# Substitutions in a nanobody against a DUF3136 protein

The target is a DUF3136 domain-containing protein from Synechococcales.

Target: MPQVQGQPPTIGELEAKYSLYCKAMRLLLKEGRTMEAIQRTVCWSRLEQLHICLPSRYKSPDYLYAVLKRDLR

Starting nanobody, numbered sequentially: EVQLVESGGGLVQPGGSLRLSCAASGFDDNELYWIHWVRRAPGKGEELVARFNILLGLTYYADSVKGRFTISADISKNTAYLQMNSLRVEDTAVYYCARDSSVSIRDVRISEIDHWGQGTLVTVSS

Predicted starting complex, target first:
Amino acid sequence: MPQVQGQPPTIGELEAKYSLYCKAMRLLLKEGRTMEAIQRTVCWSRLEQLHICLPSRYKSPDYLYAVLKRDLR
Amino acid sequence: EVQLVESGGGLVQPGGSLRLSCAASGFDDNELYWIHWVRRAPGKGEELVARFNILLGLTYYADSVKGRFTISADISKNTAYLQMNSLRVEDTAVYYCARDSSVSIRDVRISEIDHWGQGTLVTVSS
């Protein structure tokens, strides 16, 4: 597994990239990646941080996974 | 202006190690893209050595370098790294960092990669 270093983004930086993170999860689902594999990605970590910090505004990555998986059939 | 700048090449003995860096600047998206390491050895064509996407967590290594080379990244510096261990004479090449914003997760054709650095020379010799 590749090593990623650096400070995490601020909440404002995360909000600015929310649609990018959702797009990334959709791509991983289209490729048939397992939930366990997706949970290990930076994408999942970013979505999780948004949900933890602003839970009324951003759904958990678990919820997003379930919704996006149904949409793909 | 988008730029990719490689550094860290040099002369090293067989069995030695080098760490290459690829500093990116001027790109609008610093997370959803592929970084590629491609090498050109004297008298040989291009070889895709490694590719990595930070956001997607997807990594590829050529069979010739598996177990010896490791990709990593520092998001805050917009920099990717190639750690090269157990270097061999056949690893001698100009190493290029290249970036591609393709939505494809699996296959990449070298001819389709959008942005290239100028390369850094790695020489493995006793």

Every structure and verdict here comes from prediction, with nothing measured at the bench.

## D to L at position 29, I to P at position 105

The binder's D29, in CDR1, grazes target L20, while I105, in CDR3, rests against target L27 and E31. Are these substitutions likely to harm binding?

Yes, they are predicted to. No reliable pose emerges. Proline may constrain the loop, but either substitution could be responsible.

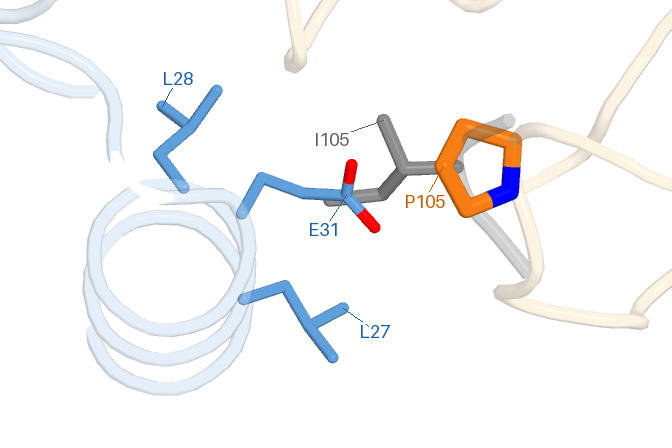
I to P at position 105, with the old side chain gray, the new orange, and target L27, L28 and E31 blue. Dashes in these pictures mark polar contacts in a single prediction; the text follows the consensus of the predictions, so the two can differ.

## L to F at position 55, G to V at position 57

In CDR2, L55 nestles among target Y21, A24, V42 and C43, with a backbone hydrogen bond to C43. Binder G57 has no steady partner. Would this mutant bind less well than the parent sequence?

Yes, predicted binding is far weaker, and the pose is uncertain. Added bulk may crowd the site, though the two effects cannot be separated.

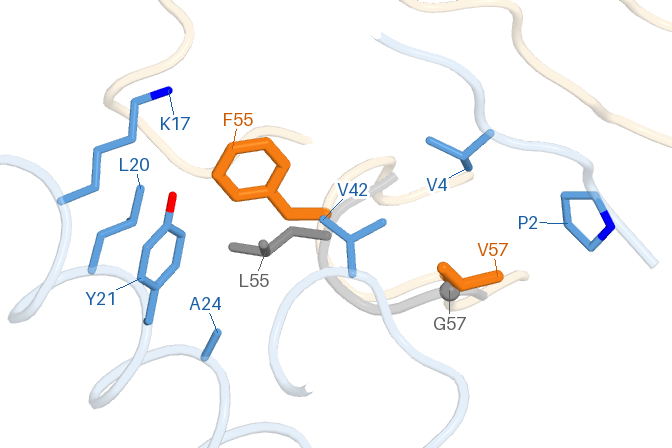
L to F at position 55 and G to V at position 57, with target Y21, A24 and V42.

## L to K at position 55

Is it true that replacing only L55, beside target Y21 and V42, leaves binding unaffected?

No, predicted binding drops sharply, with no convincing pose. Burying a charge in this hydrophobic patch is probably costly.

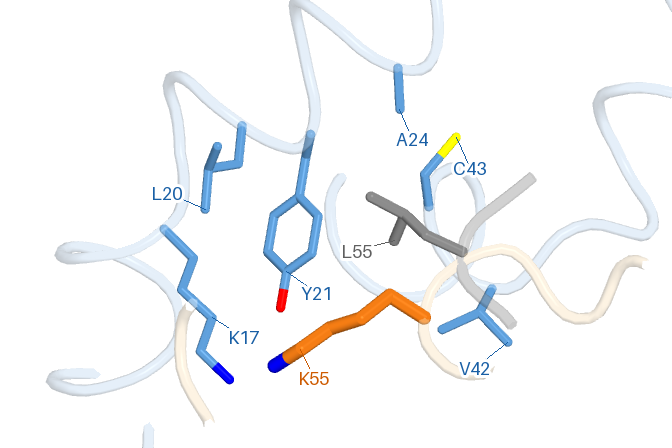
L to K at position 55, with target Y21, V42 and C43.

## I to L at position 105

Binder I105 touches target L27 and E31. Which way does its isomer shift affinity?

Neither way appreciably, by prediction, so the parent sequence stays. L105 still meets target L27, and binder E31 gains a salt bridge to target K17. Similar size and hydrophobicity seem sufficient.

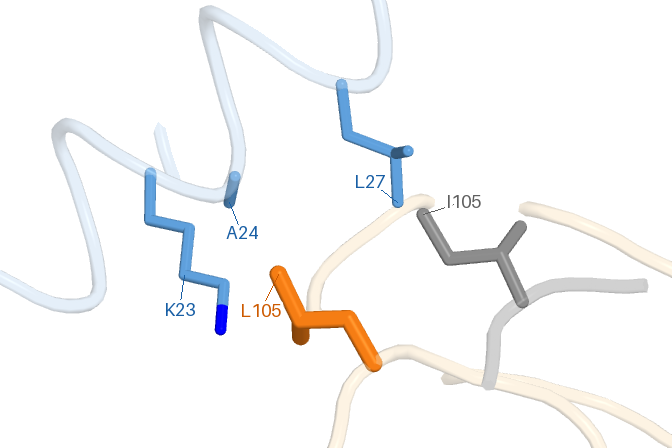
I to L at position 105, overlaid on the new pose, with target K23, A24 and L27.

## F to R at position 52, I to R at position 105

F52, in CDR2, lies against target P2, and binder I105 against target L27 and E31. Should we prioritize two arginines here?

No, predicted binding falls, and no dependable pose appears. Either charge could spoil a nonpolar contact.

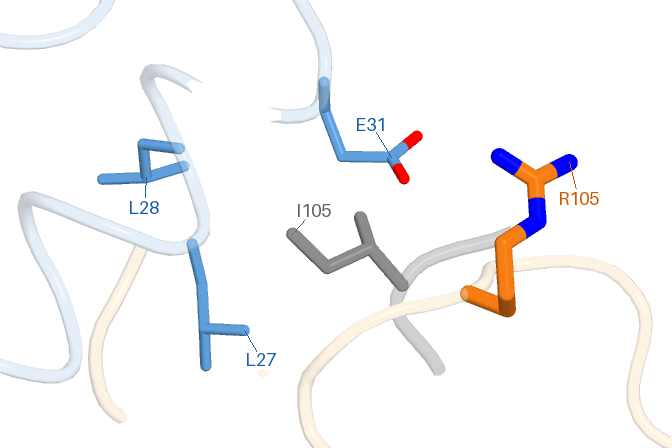
I to R at position 105, overlaid on the earlier pose, with target L27, L28 and E31.

## I to E at position 105

Does glutamate in place of I105, next to target L27 and E31, leave binding unchanged?

No, computed binding goes down. The pose is unresolved, but a carboxylate plausibly suits neither that leucine nor the like-charged target E31.

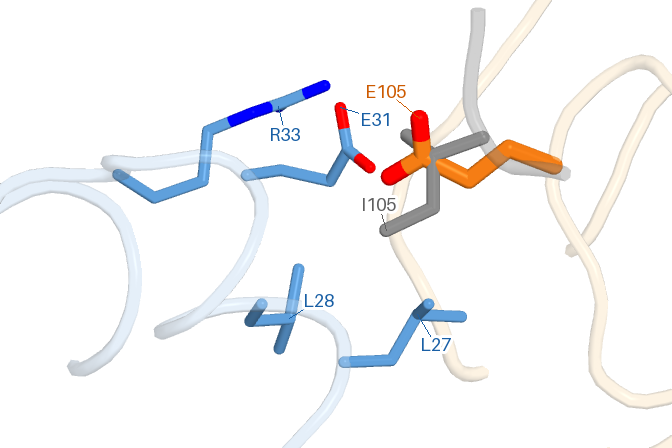
I to E at position 105, with target L27, E31 and R33.

## I to Y at position 54

I54, in CDR2, contacts target V4 and V42. Is tyrosine likely to be harmful?

No, a large benefit is predicted, and this mutant becomes the parent sequence. Y54 touches the same valines, and its ring may fill the space between them better. The gain comes even though binder E31 loses its bonds to target Y21 and R46, and binder L55 leaves target A24.

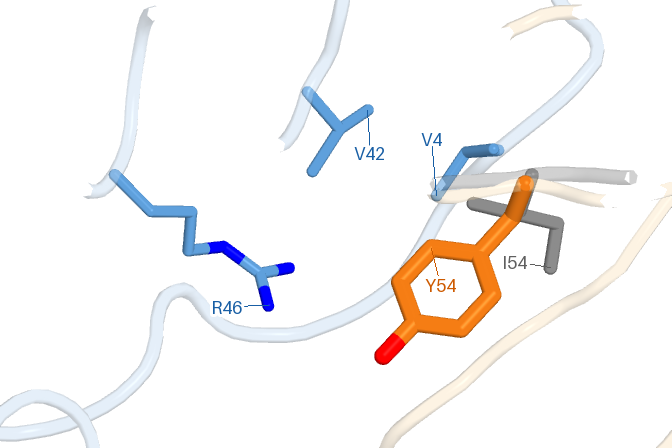
I to Y at position 54, with target V4, V42 and R46.

## L to F at position 55

Binder L55 now sits among target L20, Y21, V42 and C43. Would a phenylalanine mutant bind less well?

Yes, less well in the prediction. F55 meets target K17, L20 and Y21, and the pose shifts. Despite new CDR1 contacts, binder Y54 loses target V42, and framework A73 loses its backbone bonds to target Q3 and Q5. The ring seems too bulky for leucine's place.

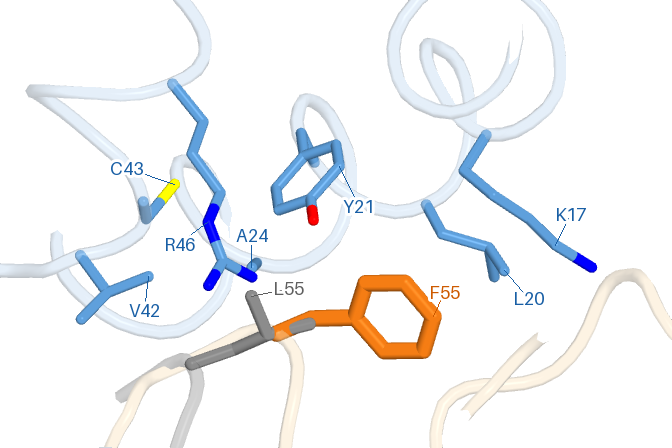
L to F at position 55, with target K17, L20, Y21 and V42.

## E to D at position 112

E112, in CDR3, makes no lasting target contact. Is it true that shortening it leaves binding unaffected?

No, predicted binding drops. D112 also has no steady partner. Binder E31 regains target Y21 and R46, while binder L55 loses target L20. The effect looks indirect, and these contacts do not clearly explain it.

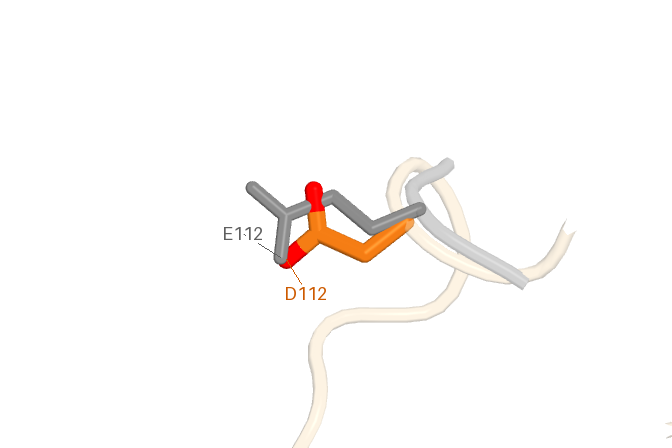
E to D at position 112, overlaid on the new pose, with no target residue nearby.

## D to M at position 29

Binder D29 now forms a salt bridge with target K17. In which direction does methionine move affinity?

Downward, by prediction. M29 holds no target residue. Neighbouring D28 takes over the bridge, and binder N30 and E31 reach target R46 and L20 respectively, apparently without making up the loss.

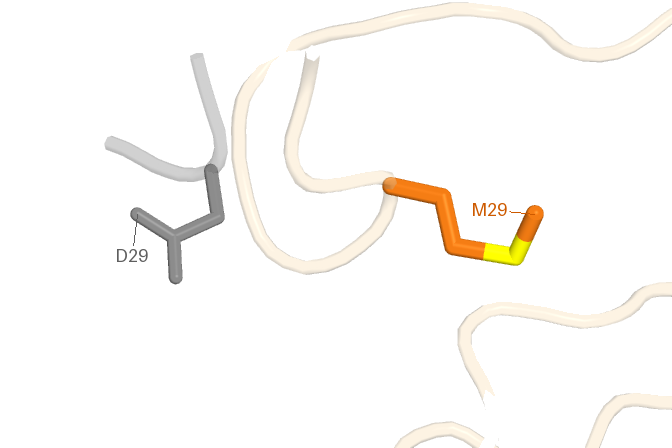
D to M at position 29, overlaid on the new pose, with no target residue nearby.

## D to S at position 100, S to K at position 101

Neither CDR3 residue steadily touches the target. Does this mutant deserve priority?

Yes, predicted binding rises, and it becomes the parent sequence. The new residues make no steady contacts either. However, binder N30 gains hydrogen bonds to target S19 and K23, and binder E31 a salt bridge to that lysine, while binder V103 leaves target L27. The loops may settle differently, but neither substitution can be credited alone.

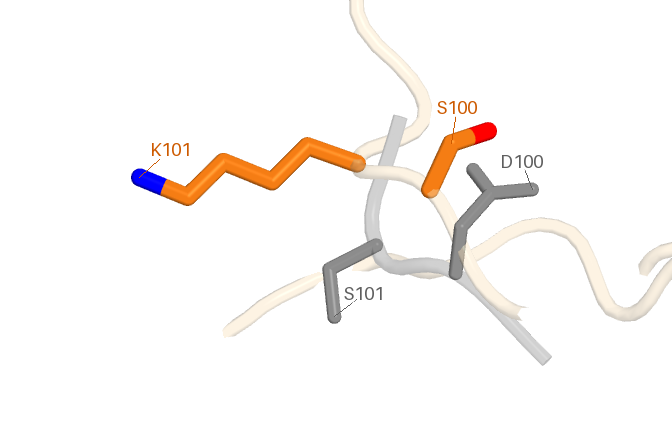
D to S at position 100 and S to K at position 101, with no target residue nearby.

## N to D at position 30

Binder N30 hydrogen-bonds to target S19 and has a backbone bond with target K23. Does aspartate leave binding unchanged?

Yes, predicted binding is about the same, so N30 stays. D30 keeps only the backbone bond, and framework S76 meets target G6. The bond to target S19 appears dispensable.

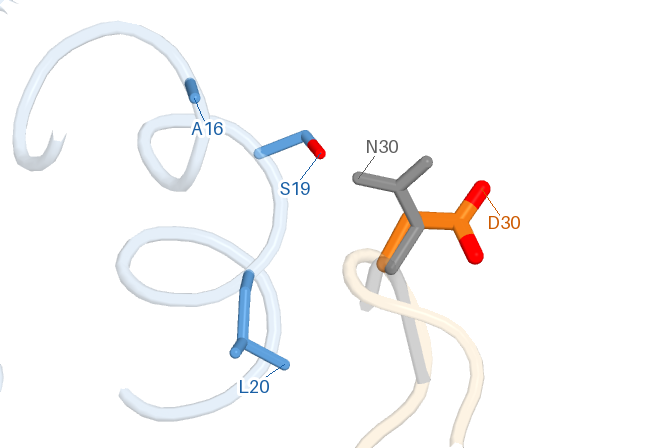
N to D at position 30, with target A16, S19 and L20.

## D to Y at position 29, F to R at position 52

Binder D29 pairs with target K17, and binder F52 covers target P2. Is replacing both likely to hurt?

Yes, the predicted harm is large. Neither newcomer finds a steady partner, the pose moves, and binder N30 and E31 lose their bonds to target K23. Binder D28 picks up target K17, but either substitution may have removed an anchor.

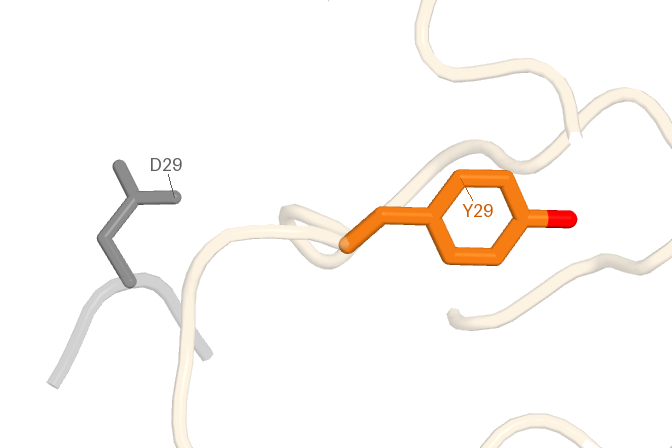
D to Y at position 29, overlaid on the new pose, with no target residue nearby.

## L to K at position 32, L to W at position 58

L32, in CDR1, lies on target L20, K23 and A24, while L58, in CDR2, brushes target L28 and R33. Would this mutant bind less well?

Yes, modelled binding is far weaker, without a trustworthy pose. Lysine may be repelled by target K23, or tryptophan may not fit.

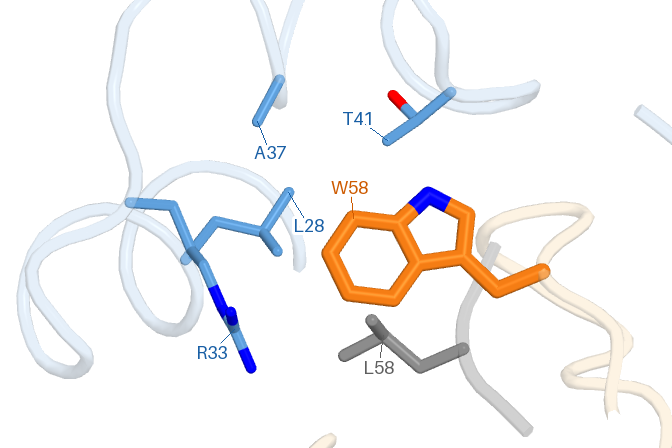
L to W at position 58, with target L28, R33, A37 and T41.

## F to Y at position 52, L to R at position 55

Binder F52 contacts target P2, and binder L55 the patch around target Y21 and V42. Is it true that binding is indifferent to these substitutions?

No, predicted binding falls steeply, and the pose is undetermined. The earlier lysine mutant makes charge at position 55 the likelier cause, though tyrosine is not tested alone.

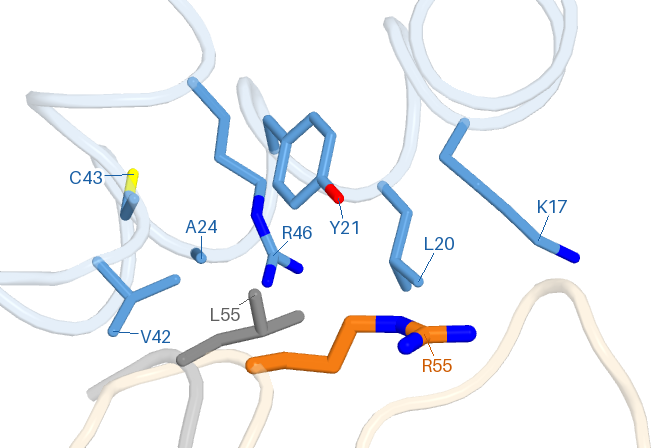
L to R at position 55, with target L20, Y21, V42 and R46.

## L to F at position 55, I to V at position 105

Binder L55 occupies that same patch, and I105 now touches target L28, E31 and R33. Which way does affinity go?

Far downward, in the prediction. F55 again meets target K17, L20 and Y21, giving up target V42 and C43. V105 touches target L27 and E31, and binder F52 loses target P2. Phenylalanine probably contributes, given its effect alone, but valine's share is unknown.

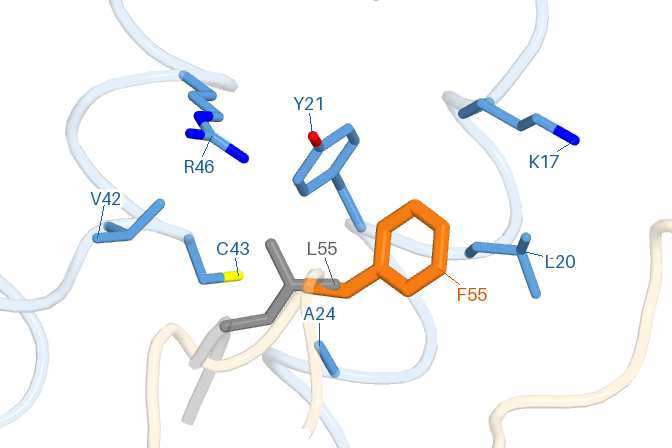
L to F at position 55, with target K17, Y21, V42 and C43.

## L to V at position 56, V to I at position 103

L56, in CDR2, spans target A24, L27 and L28. V103, in CDR3, has a backbone hydrogen bond with target K30. Should we prioritize this pair?

No, expected binding falls. V56 keeps target A24 and L28 but misses L27, which binder L32 picks up. I103 loses the hydrogen bond and only skims target L27. Either loss could matter.

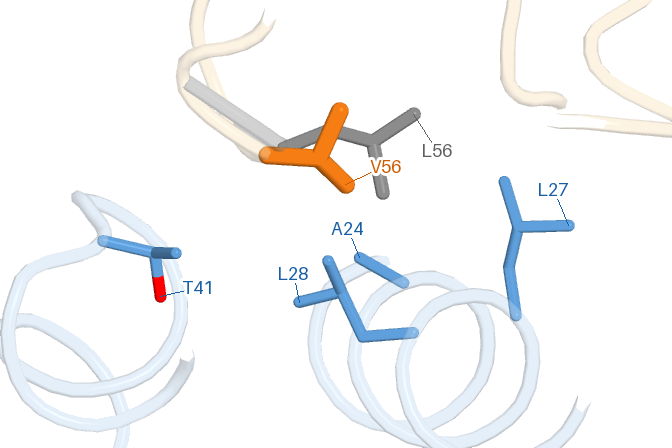
L to V at position 56, with target A24, L27 and L28.

## D to W at position 29

Does replacing only D29, the partner of target K17, with tryptophan leave binding unchanged?

No, predicted binding goes far down. W29 finds no stable contact. Binder D28 and N30 turn to target K17 and R46 respectively, and CDR1's bonds to target S19 and K23 disappear. As with methionine, removing this aspartate seems to displace the loop.

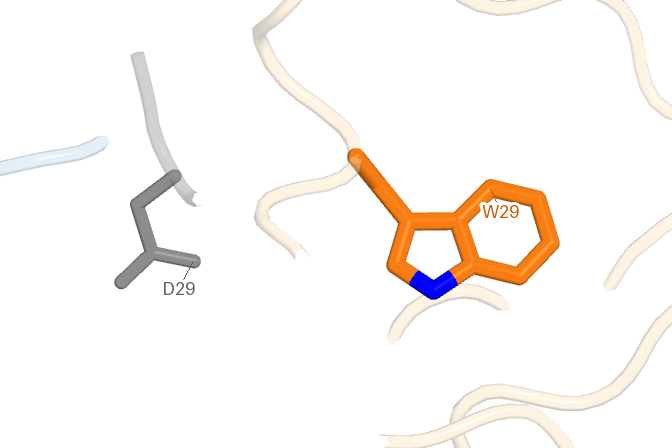
D to W at position 29, overlaid on the new pose, with no target residue nearby.

## What does this target want?

The best design is predicted to bind far better than the start. It carries I to Y at position 54, D to S at position 100 and S to K at position 101.

Its sequence: EVQLVESGGGLVQPGGSLRLSCAASGFDDNELYWIHWVRRAPGKGEELVARFNYLLGLTYYADSVKGRFTISADISKNTAYLQMNSLRVEDTAVYYCARSKSVSIRDVRISEIDHWGQGTLVTVSS

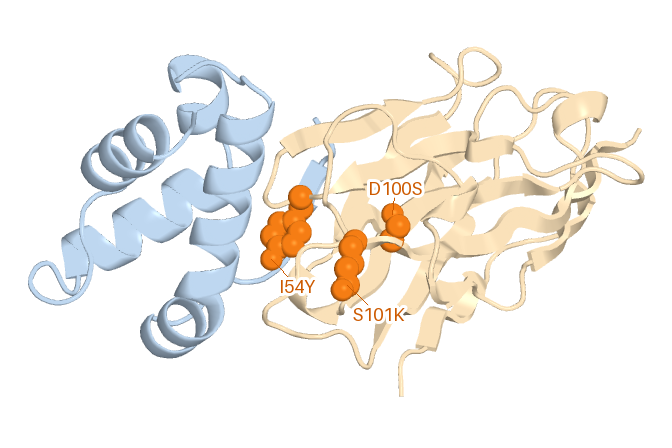
The final complex, with the target pale blue, the binder pale orange and the substituted side chains as orange spheres.

The predictions favor a hydrophobic centre on the binder: F52 on target P2, aromatic Y54 against target V4 and V42, and leucines at 32, 55 and 56 along target L20 to L28. Position 105 suits isoleucine or leucine.

Around that centre, they favor binder D29 facing target K17, and S100 with K101 as a pair. The best model also bridges binder E31 to target K23 and binder R106 to target E31, and pairs the backbone of framework A73 and I75 with the target's Q3 to Q5 strand, although no mutant tests those residues.

They disfavor charge or an aromatic ring at binder position 55, glutamate at 105, hydrophobic replacements for D29, and aspartate in place of E112.